# Reading a nanobody interface on a MobA-like NTP transferase

The starting design is a nanobody that sits against loops and neighbouring helices of a MobA-like NTP transferase domain-containing protein from Xanthomonadaceae, using its framework as well as its three CDR loops.

Target sequence: MTGGATLDHAVVVLAAGSSARLGQPKQLLRIDGETLLHRVVRLARSANPAALVVVLPPDANAIAEALGDQALTMVINPEPQRGMRSSLEVAAPLVAGFARVLVVTCDQPALEAAHLHALLRGACNALSGCAGTRLSGGIARDTRGVSLRGVPGGPDVDAEAPGGADADAGAVGVPAVVPGQWFDDLAGGSGDSGFRTRLRTLDPATVYLLDAPALALDIDTPENLHAAQSLGLLDSR

Starting nanobody: QLQLVESGGGLVQAGGSMRLSCAASRNVLNYRRGWHRQAPGKQRELVAKINRTDTHYADSVKGRFTISRDNTKNTVYLQMNSLKVEDTAVYYCAAVHARLFDTYWGQGTQVTVSS

Here is the predicted structure of the unmutated complex.
């Protein structure tokens, strides 16, 4: 592989997360007939990555079939109960050589391609090479501009500013762009539970932060699912 | 503890040139190095960065500014040519570790471009 490790980017789609509280595979929920997993892969592919890696749970045959795409790499996390770090560890050999790795999940229904494109460009314009999504500090709106204030599982406006300035750093999460070298540190067995803590401790002046409070809405419970369906953010069945 | 010391700022006429230097107190090969600037009433913005040999520039300075490094002196330079009044700002040198938690800033040096 020539040149791609320093200039190109890779994508890791984290899709091994538990659906126990939801009671059905969250990866297979649909927007306009498209599964969440197929949707996030399609959005990630629009950024033209040199590698696209999807991390799946064990027994993921139905989930893998829903992708139907040959231009990606699927890997199994054999122990997803160990948390997000274990999925990043499984992906590490495939992406650690890239200067930029975009990390996304499949459970944010408000995600749009433009957000991913902006993070990738913003990481280039950041001294740290990192970009992150700021999930608080503003009025969340869905893809149609409708307010998500008060939606179960949406942004918690009552806790939005409990102590001032740490809202800028404390709500940073995925989607995010990090250097591939951060995946090498996961193999050491110590440190953070993932990249969130590292991103939140960076000097904000060296990181590209993109506001998207609507992306705080994720689908973890039947109440989250029902609210999203009532708003038309997810298909009703 | 890493220390960064800037030098080379001052007053210059529009169209002129100036070179800023930033010396690090120890080896910084594993650091991304860069220059930011902050004009009055504006937020601090990236001007240029260098990671070993790969460089990146803000659109407003491309073709006019060049970042370089001398690893034997642990120093980065910003060569600023064809200066405009809009380039007037305090310029800050920065270093961020590649795997990174640690960010270090210089004290800043004023660059003033007069018309």

Numbering runs sequentially along each chain and follows no antibody scheme. The binder's Arg32, His36, Leu46, Lys49 and Val96 surround the target's Leu127, while Lys49 and His56 hydrogen-bond to the target backbone just before it. Nearby, CDR3 and framework Trp105 reach the target's Asp185, Arg198 and the stretch from Asp203 to Thr206.

Nothing here is measured in a lab: both the structures and the effects come from computational prediction. Each step is compared with the baseline, the best design up to that point.

## Phe101→Asp

In CDR3, Phe101 rests against the target's Arg198. What happens if aspartate takes its place?

The mutation is predicted to destabilize the complex severely, and the baseline stays. No reliable pose emerges, so contacts cannot explain the loss. An acid beside an arginine looks attractive, but in this version of the loop it may not make up for the missing ring.

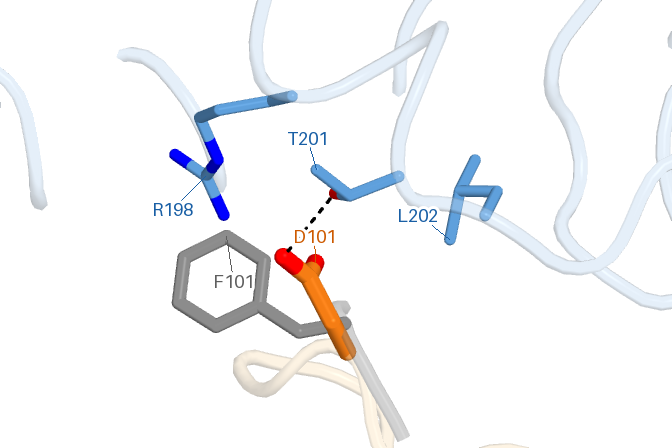
Phe101→Asp, with the old side chain in gray, the new one in orange, and the target's Arg198, Thr201 and Leu202 in blue. Each close-up shows one of several predicted models, with close polar atoms joined by dashes; the description keeps to bonds found in a majority of the models.

## Arg32→His + Thr103→Tyr

Arg32 in CDR1 touches the target's Leu127 and Ser128 and hydrogen-bonds to the Ser128 backbone, while Thr103 in CDR3 lies against the target's Asp203. How do rings fare at these two positions?

This variant is a far poorer predicted binder and is set aside. Its placement on the target is uncertain. Histidine may lack arginine's reach, or tyrosine may crowd Asp203, but the two effects cannot be separated.

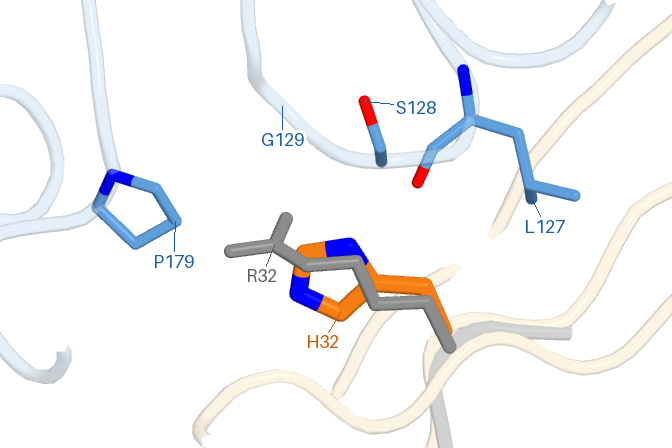
Arg32→His beside the target's Leu127, Ser128, Gly129 and Pro179.

## Val96→His

Val96 of CDR3 nestles among the target's Leu127, Ser128 and Thr206. What does a larger, more polar histidine do there?

The design is predicted to bind much worse, so valine stays. Without a dependable pose, we can only infer that the site prefers a compact, nonpolar side chain.

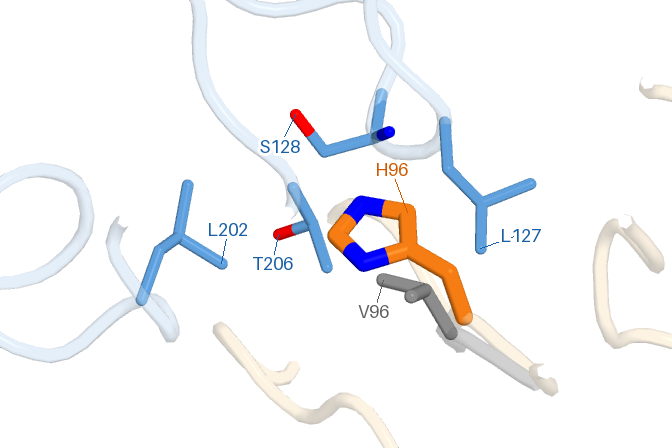
Val96→His laid onto the earlier design's pose, with the target's Leu127, Ser128, Leu202 and Thr206.

## Val96→Tyr

Tyrosine offers a broader aromatic face. How does it do in place of the valine that meets the target's Leu127, Ser128 and Thr206?

It too is predicted to destabilize the complex greatly, again with no trustworthy pose, and it is dropped. Two different rings giving the same result suggests that space is limited here.

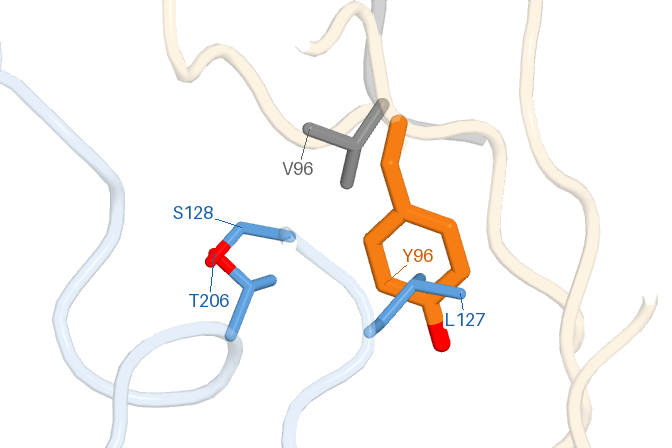
Val96→Tyr laid onto the earlier design's pose, with the target's Leu127, Ser128 and Thr206.

## Leu100→Thr

Leu100 in CDR3 makes no consistent contact with the target. What follows from exchanging it for threonine?

The result is a far better predicted binder, and it becomes the baseline. Thr100 makes no consistent contact either, but its neighbours change partners. The backbone of the binder's Ala98 gains a hydrogen bond to the target's Gln181, and Phe101 leaves the target's Arg198 while picking up Ser128 and Pro179. Meanwhile, the binder's Arg32 loses its packing against target Ser128, and Lys49 its bond to the target's Ala123 backbone.

A smaller, β-branched residue plausibly lets CDR3 settle into a shape that suits this surface.

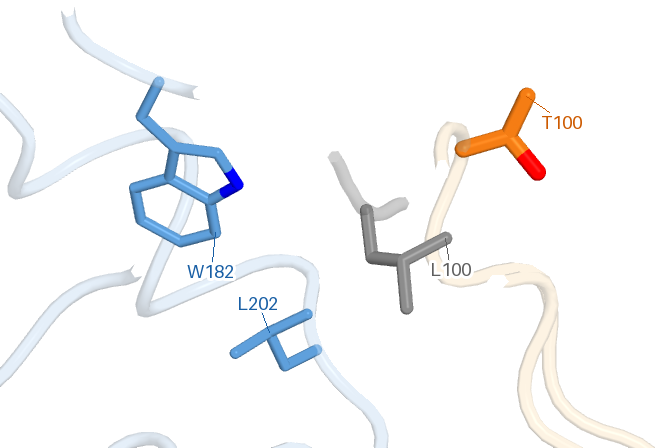
Leu100→Thr with the target's Trp182 and Leu202.

## Arg32→Leu + Phe101→His

The binder's Arg32 still bonds to the target's Ser128 backbone, and Phe101 now lies among the target's Ser128, Pro179, Trp182 and Leu202. What if they become leucine and histidine, respectively?

Together they are predicted to bind worse, and neither is kept. Leu32 touches Ser128 without the hydrogen bond. His101 retains Trp182 and Leu202 and bonds to the target's Arg198, but gives up Ser128 and Pro179. The bond from binder Ala98 to target Gln181 also disappears. These losses may outweigh the contacts gained by the binder's Leu46 and Lys49, though neither mutation can be blamed alone.

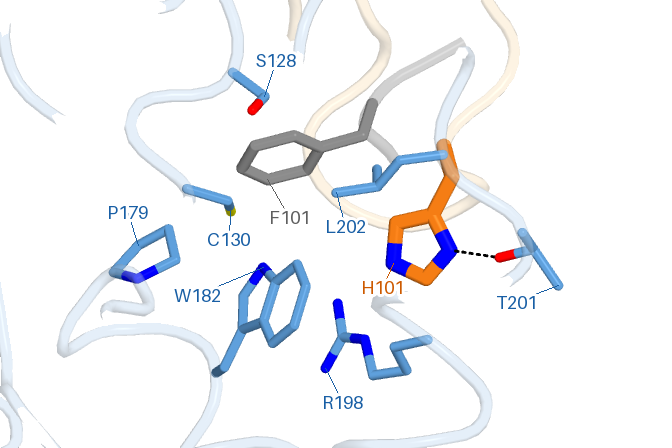
Phe101→His among the target's Ser128, Pro179, Trp182, Arg198 and Leu202.

## Ala95→Lys

Ala95, at the base of CDR3, has no lasting contact with the target. What does a long, charged lysine change?

It is predicted to destabilize the complex, so alanine remains. Lys95 only grazes the target's Leu127, probably bringing bulk and charge to a place with no partner for them.

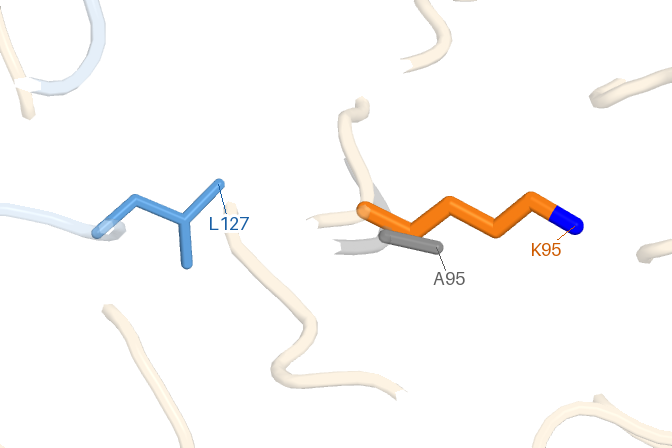
Ala95→Lys near the target's Leu127.

## Arg32→Tyr

The binder's Arg32 offers a hydrogen bond to the target's Ser128 backbone. How does tyrosine compare?

Predicted binding is about the same, and the baseline keeps arginine. Tyr32 leans on the target's Leu127, and the binder's Leu46 gains contact with target Ala126. The added packing seems to offset the lost bond.

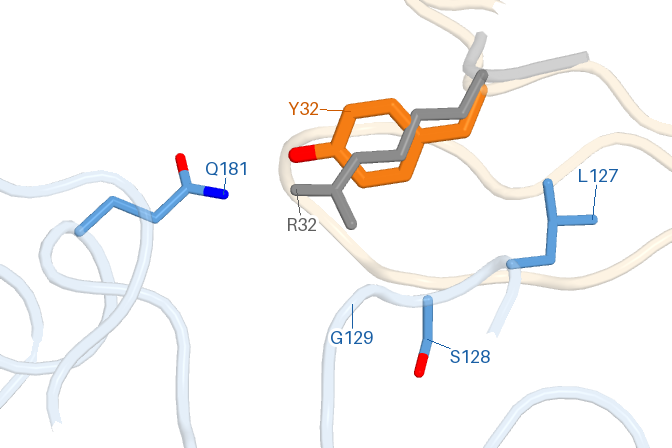
Arg32→Tyr with the target's Leu127, Ser128, Gly129 and Gln181.

## Arg32→Leu + Thr103→Glu

With Arg32 bonded to the target's Ser128 backbone and Thr103 against its Asp203, what should we expect from leucine at the first binder position and glutamate at the second?

The pair is predicted to bind far worse and is discarded. No convincing pose is found. Repulsion between Glu103 and Asp203 is a reasonable suspicion, since the earlier Leu32 variant loses less, but neither mutation is tested alone.

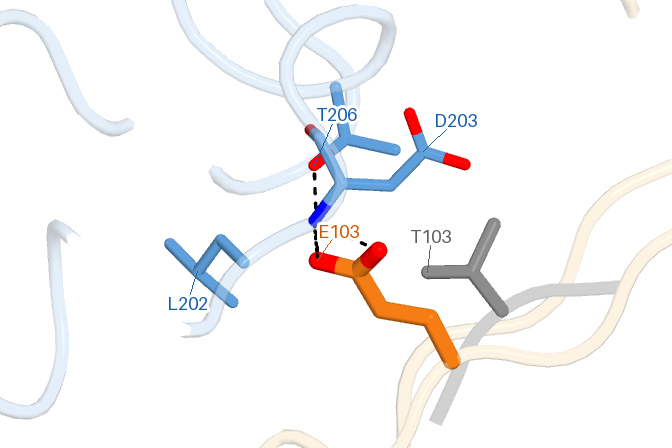
Thr103→Glu beside the target's Leu202, Asp203 and Thr206.

## Phe101→Tyr

The binder's Phe101 contacts the target's Ser128, Pro179, Trp182 and Leu202. Does adding a hydroxyl to its ring matter?

The predicted stability of the complex is essentially unchanged, and so the baseline stands. Tyr101 hydrogen-bonds to the target's Gln181 and loses Pro179 while keeping the other contacts, apparently an even trade.

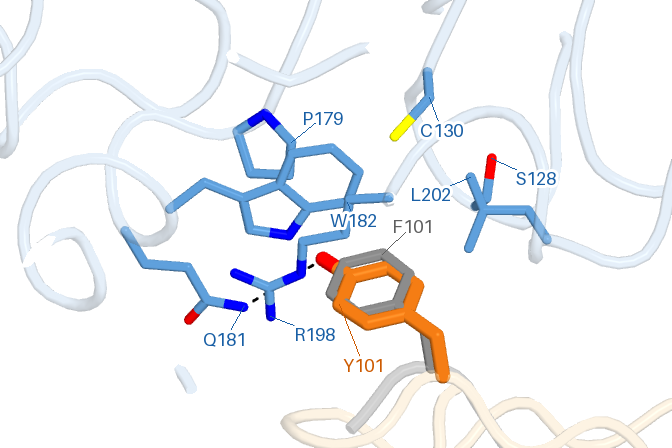
Phe101→Tyr among the target's Ser128, Pro179, Gln181, Trp182 and Leu202.

## Arg33→Thr

Arg33 in CDR1 just brushes the target's Leu127. What comes of shortening it to threonine?

This mutation is predicted to stabilize the complex and joins Thr100 in the baseline. Thr33 touches Leu127 just as lightly, so the contacts do not explain the gain. Perhaps threonine, which suits β-strands, helps support the neighbouring interface residues.

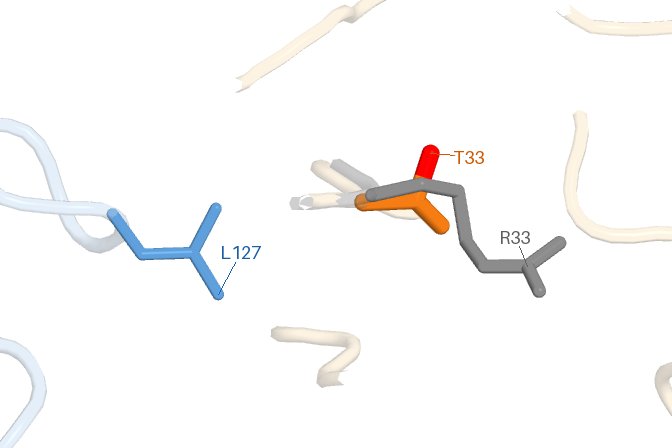
Arg33→Thr near the target's Leu127.

## Arg32→Ser + Lys49→Thr

In this baseline, Arg32 lies against the target's Leu127 and Ser128 and bonds to the Ser128 backbone. Lys49 in CDR2 touches Leu127 and bonds to the backbones of the target's Cys124 and Ala126. How do two short hydroxyl side chains serve instead?

They make a poorer predicted binder and are not carried forward. Both still touch Leu127, and Ser32 bonds to its backbone, but the Ser128 contacts and lysine's hydrogen bonds are gone. Threonine is probably too short to reach those carbonyls, although serine may share the responsibility.

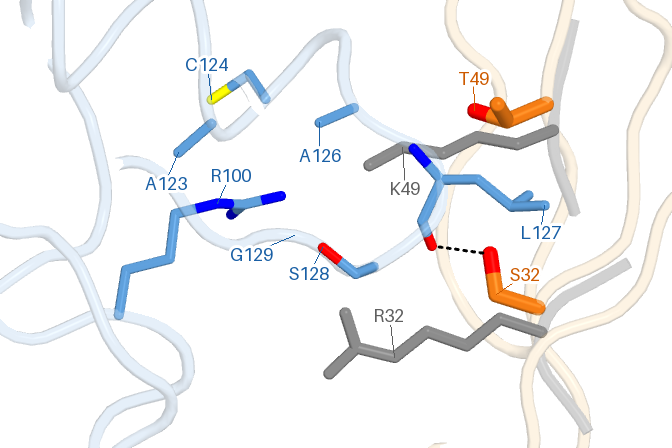
Arg32→Ser + Lys49→Thr with the target's Ala123, Cys124, Ala126, Leu127 and Ser128.

## Asn51→Phe + Phe101→Asp

Asn51 in CDR2 has no regular partner on the target, while Phe101 sits among the target's Ser128, Pro179, Trp182 and Leu202. What happens when the first gains a ring and the second trades its ring for an acid?

The variant is predicted to bind better, and both mutations enter the baseline. Phe51 finds no steady partner. Asp101 forms a salt bridge with the target's Arg198 and touches Leu202. The binder's Arg32 shifts from target Leu127 and the Ser128 backbone bond to touch Pro179 and bond to Gln181, while binder Leu46 picks up Leu127.

Aspartate alone is strongly disfavored in the starting design, so context matters. Thr100 may position the loop for the salt bridge, but Thr33 and Phe51 are also present, and their shares are unresolved.

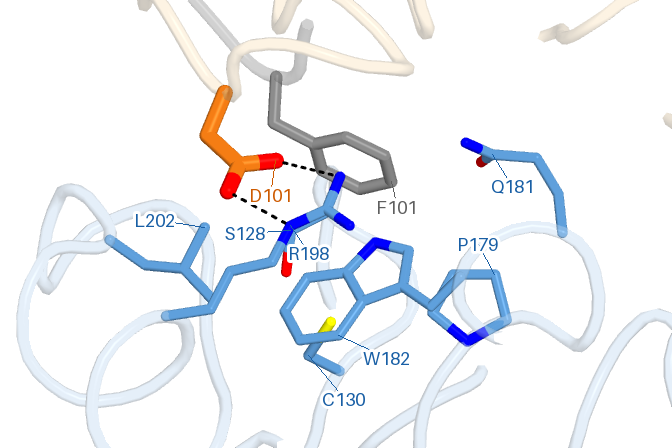
Phe101→Asp with the target's Ser128, Pro179, Gln181, Trp182, Arg198 and Leu202.

## Ala98→Val

Ala98 in CDR3 now hydrogen-bonds through its backbone to the target's Gln181 and Arg198. What does a branched side chain do here?

It is predicted to bind about equally well, and alanine is retained. Val98 keeps the Arg198 bond and loses the one to Gln181. The binder's Arg32 regains target Leu127 and the Ser128 backbone bond, which may compensate.

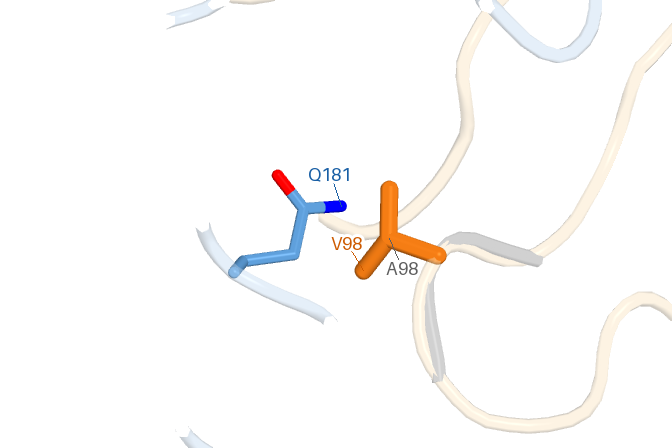
Ala98→Val beside the target's Gln181.

## What this target asks of a binder

The best design of the series carries Arg33→Thr + Asn51→Phe + Leu100→Thr + Phe101→Asp. It is a far better predicted binder than the start, with a confidently modelled interface.

Final sequence: QLQLVESGGGLVQAGGSMRLSCAASRNVLNYRTGWHRQAPGKQRELVAKIFRTDTHYADSVKGRFTISRDNTKNTVYLQMNSLKVEDTAVYYCAAVHARTDDTYWGQGTQVTVSS

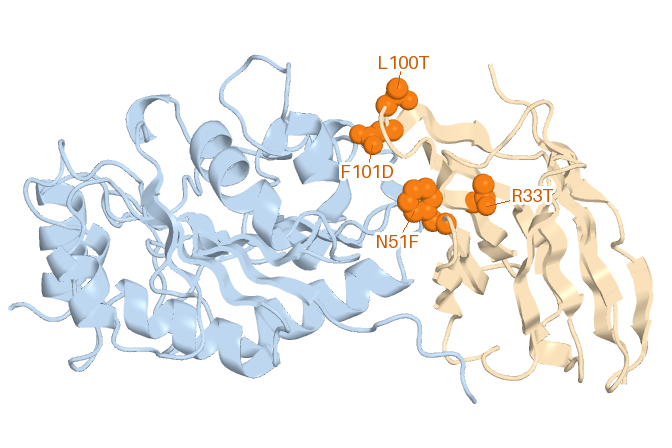
The whole final complex, with the target in pale blue, the binder in pale orange, and side chains that differ from the start as orange spheres.

The predictions favor enclosing the target's Leu127 with the binder's His36, Leu46, Lys49 and a compact Val96. They also favor hydrogen-bond donors that reach the target backbone between Ala123 and Ala126, as Lys49 and His56 do. At binder position 32, arginine and tyrosine do comparably where tested, and Thr103 and Trp105 cover the target's Asp203.

In CDR3, the predictions strongly prefer threonine to leucine at 100, and in CDR1 they prefer it to arginine at 33, although neither position makes much contact. Position 101 can offer phenylalanine or tyrosine to the target's Trp182 and Leu202, or, alongside the other retained mutations, aspartate to its Arg198.

The predictions disfavor rings at binder position 96, lysine at 95, and Asp101 in the otherwise unchanged start. On the less certain evidence of paired mutations, they also disfavor tyrosine or glutamate at 103 and shortening 32 and 49 together.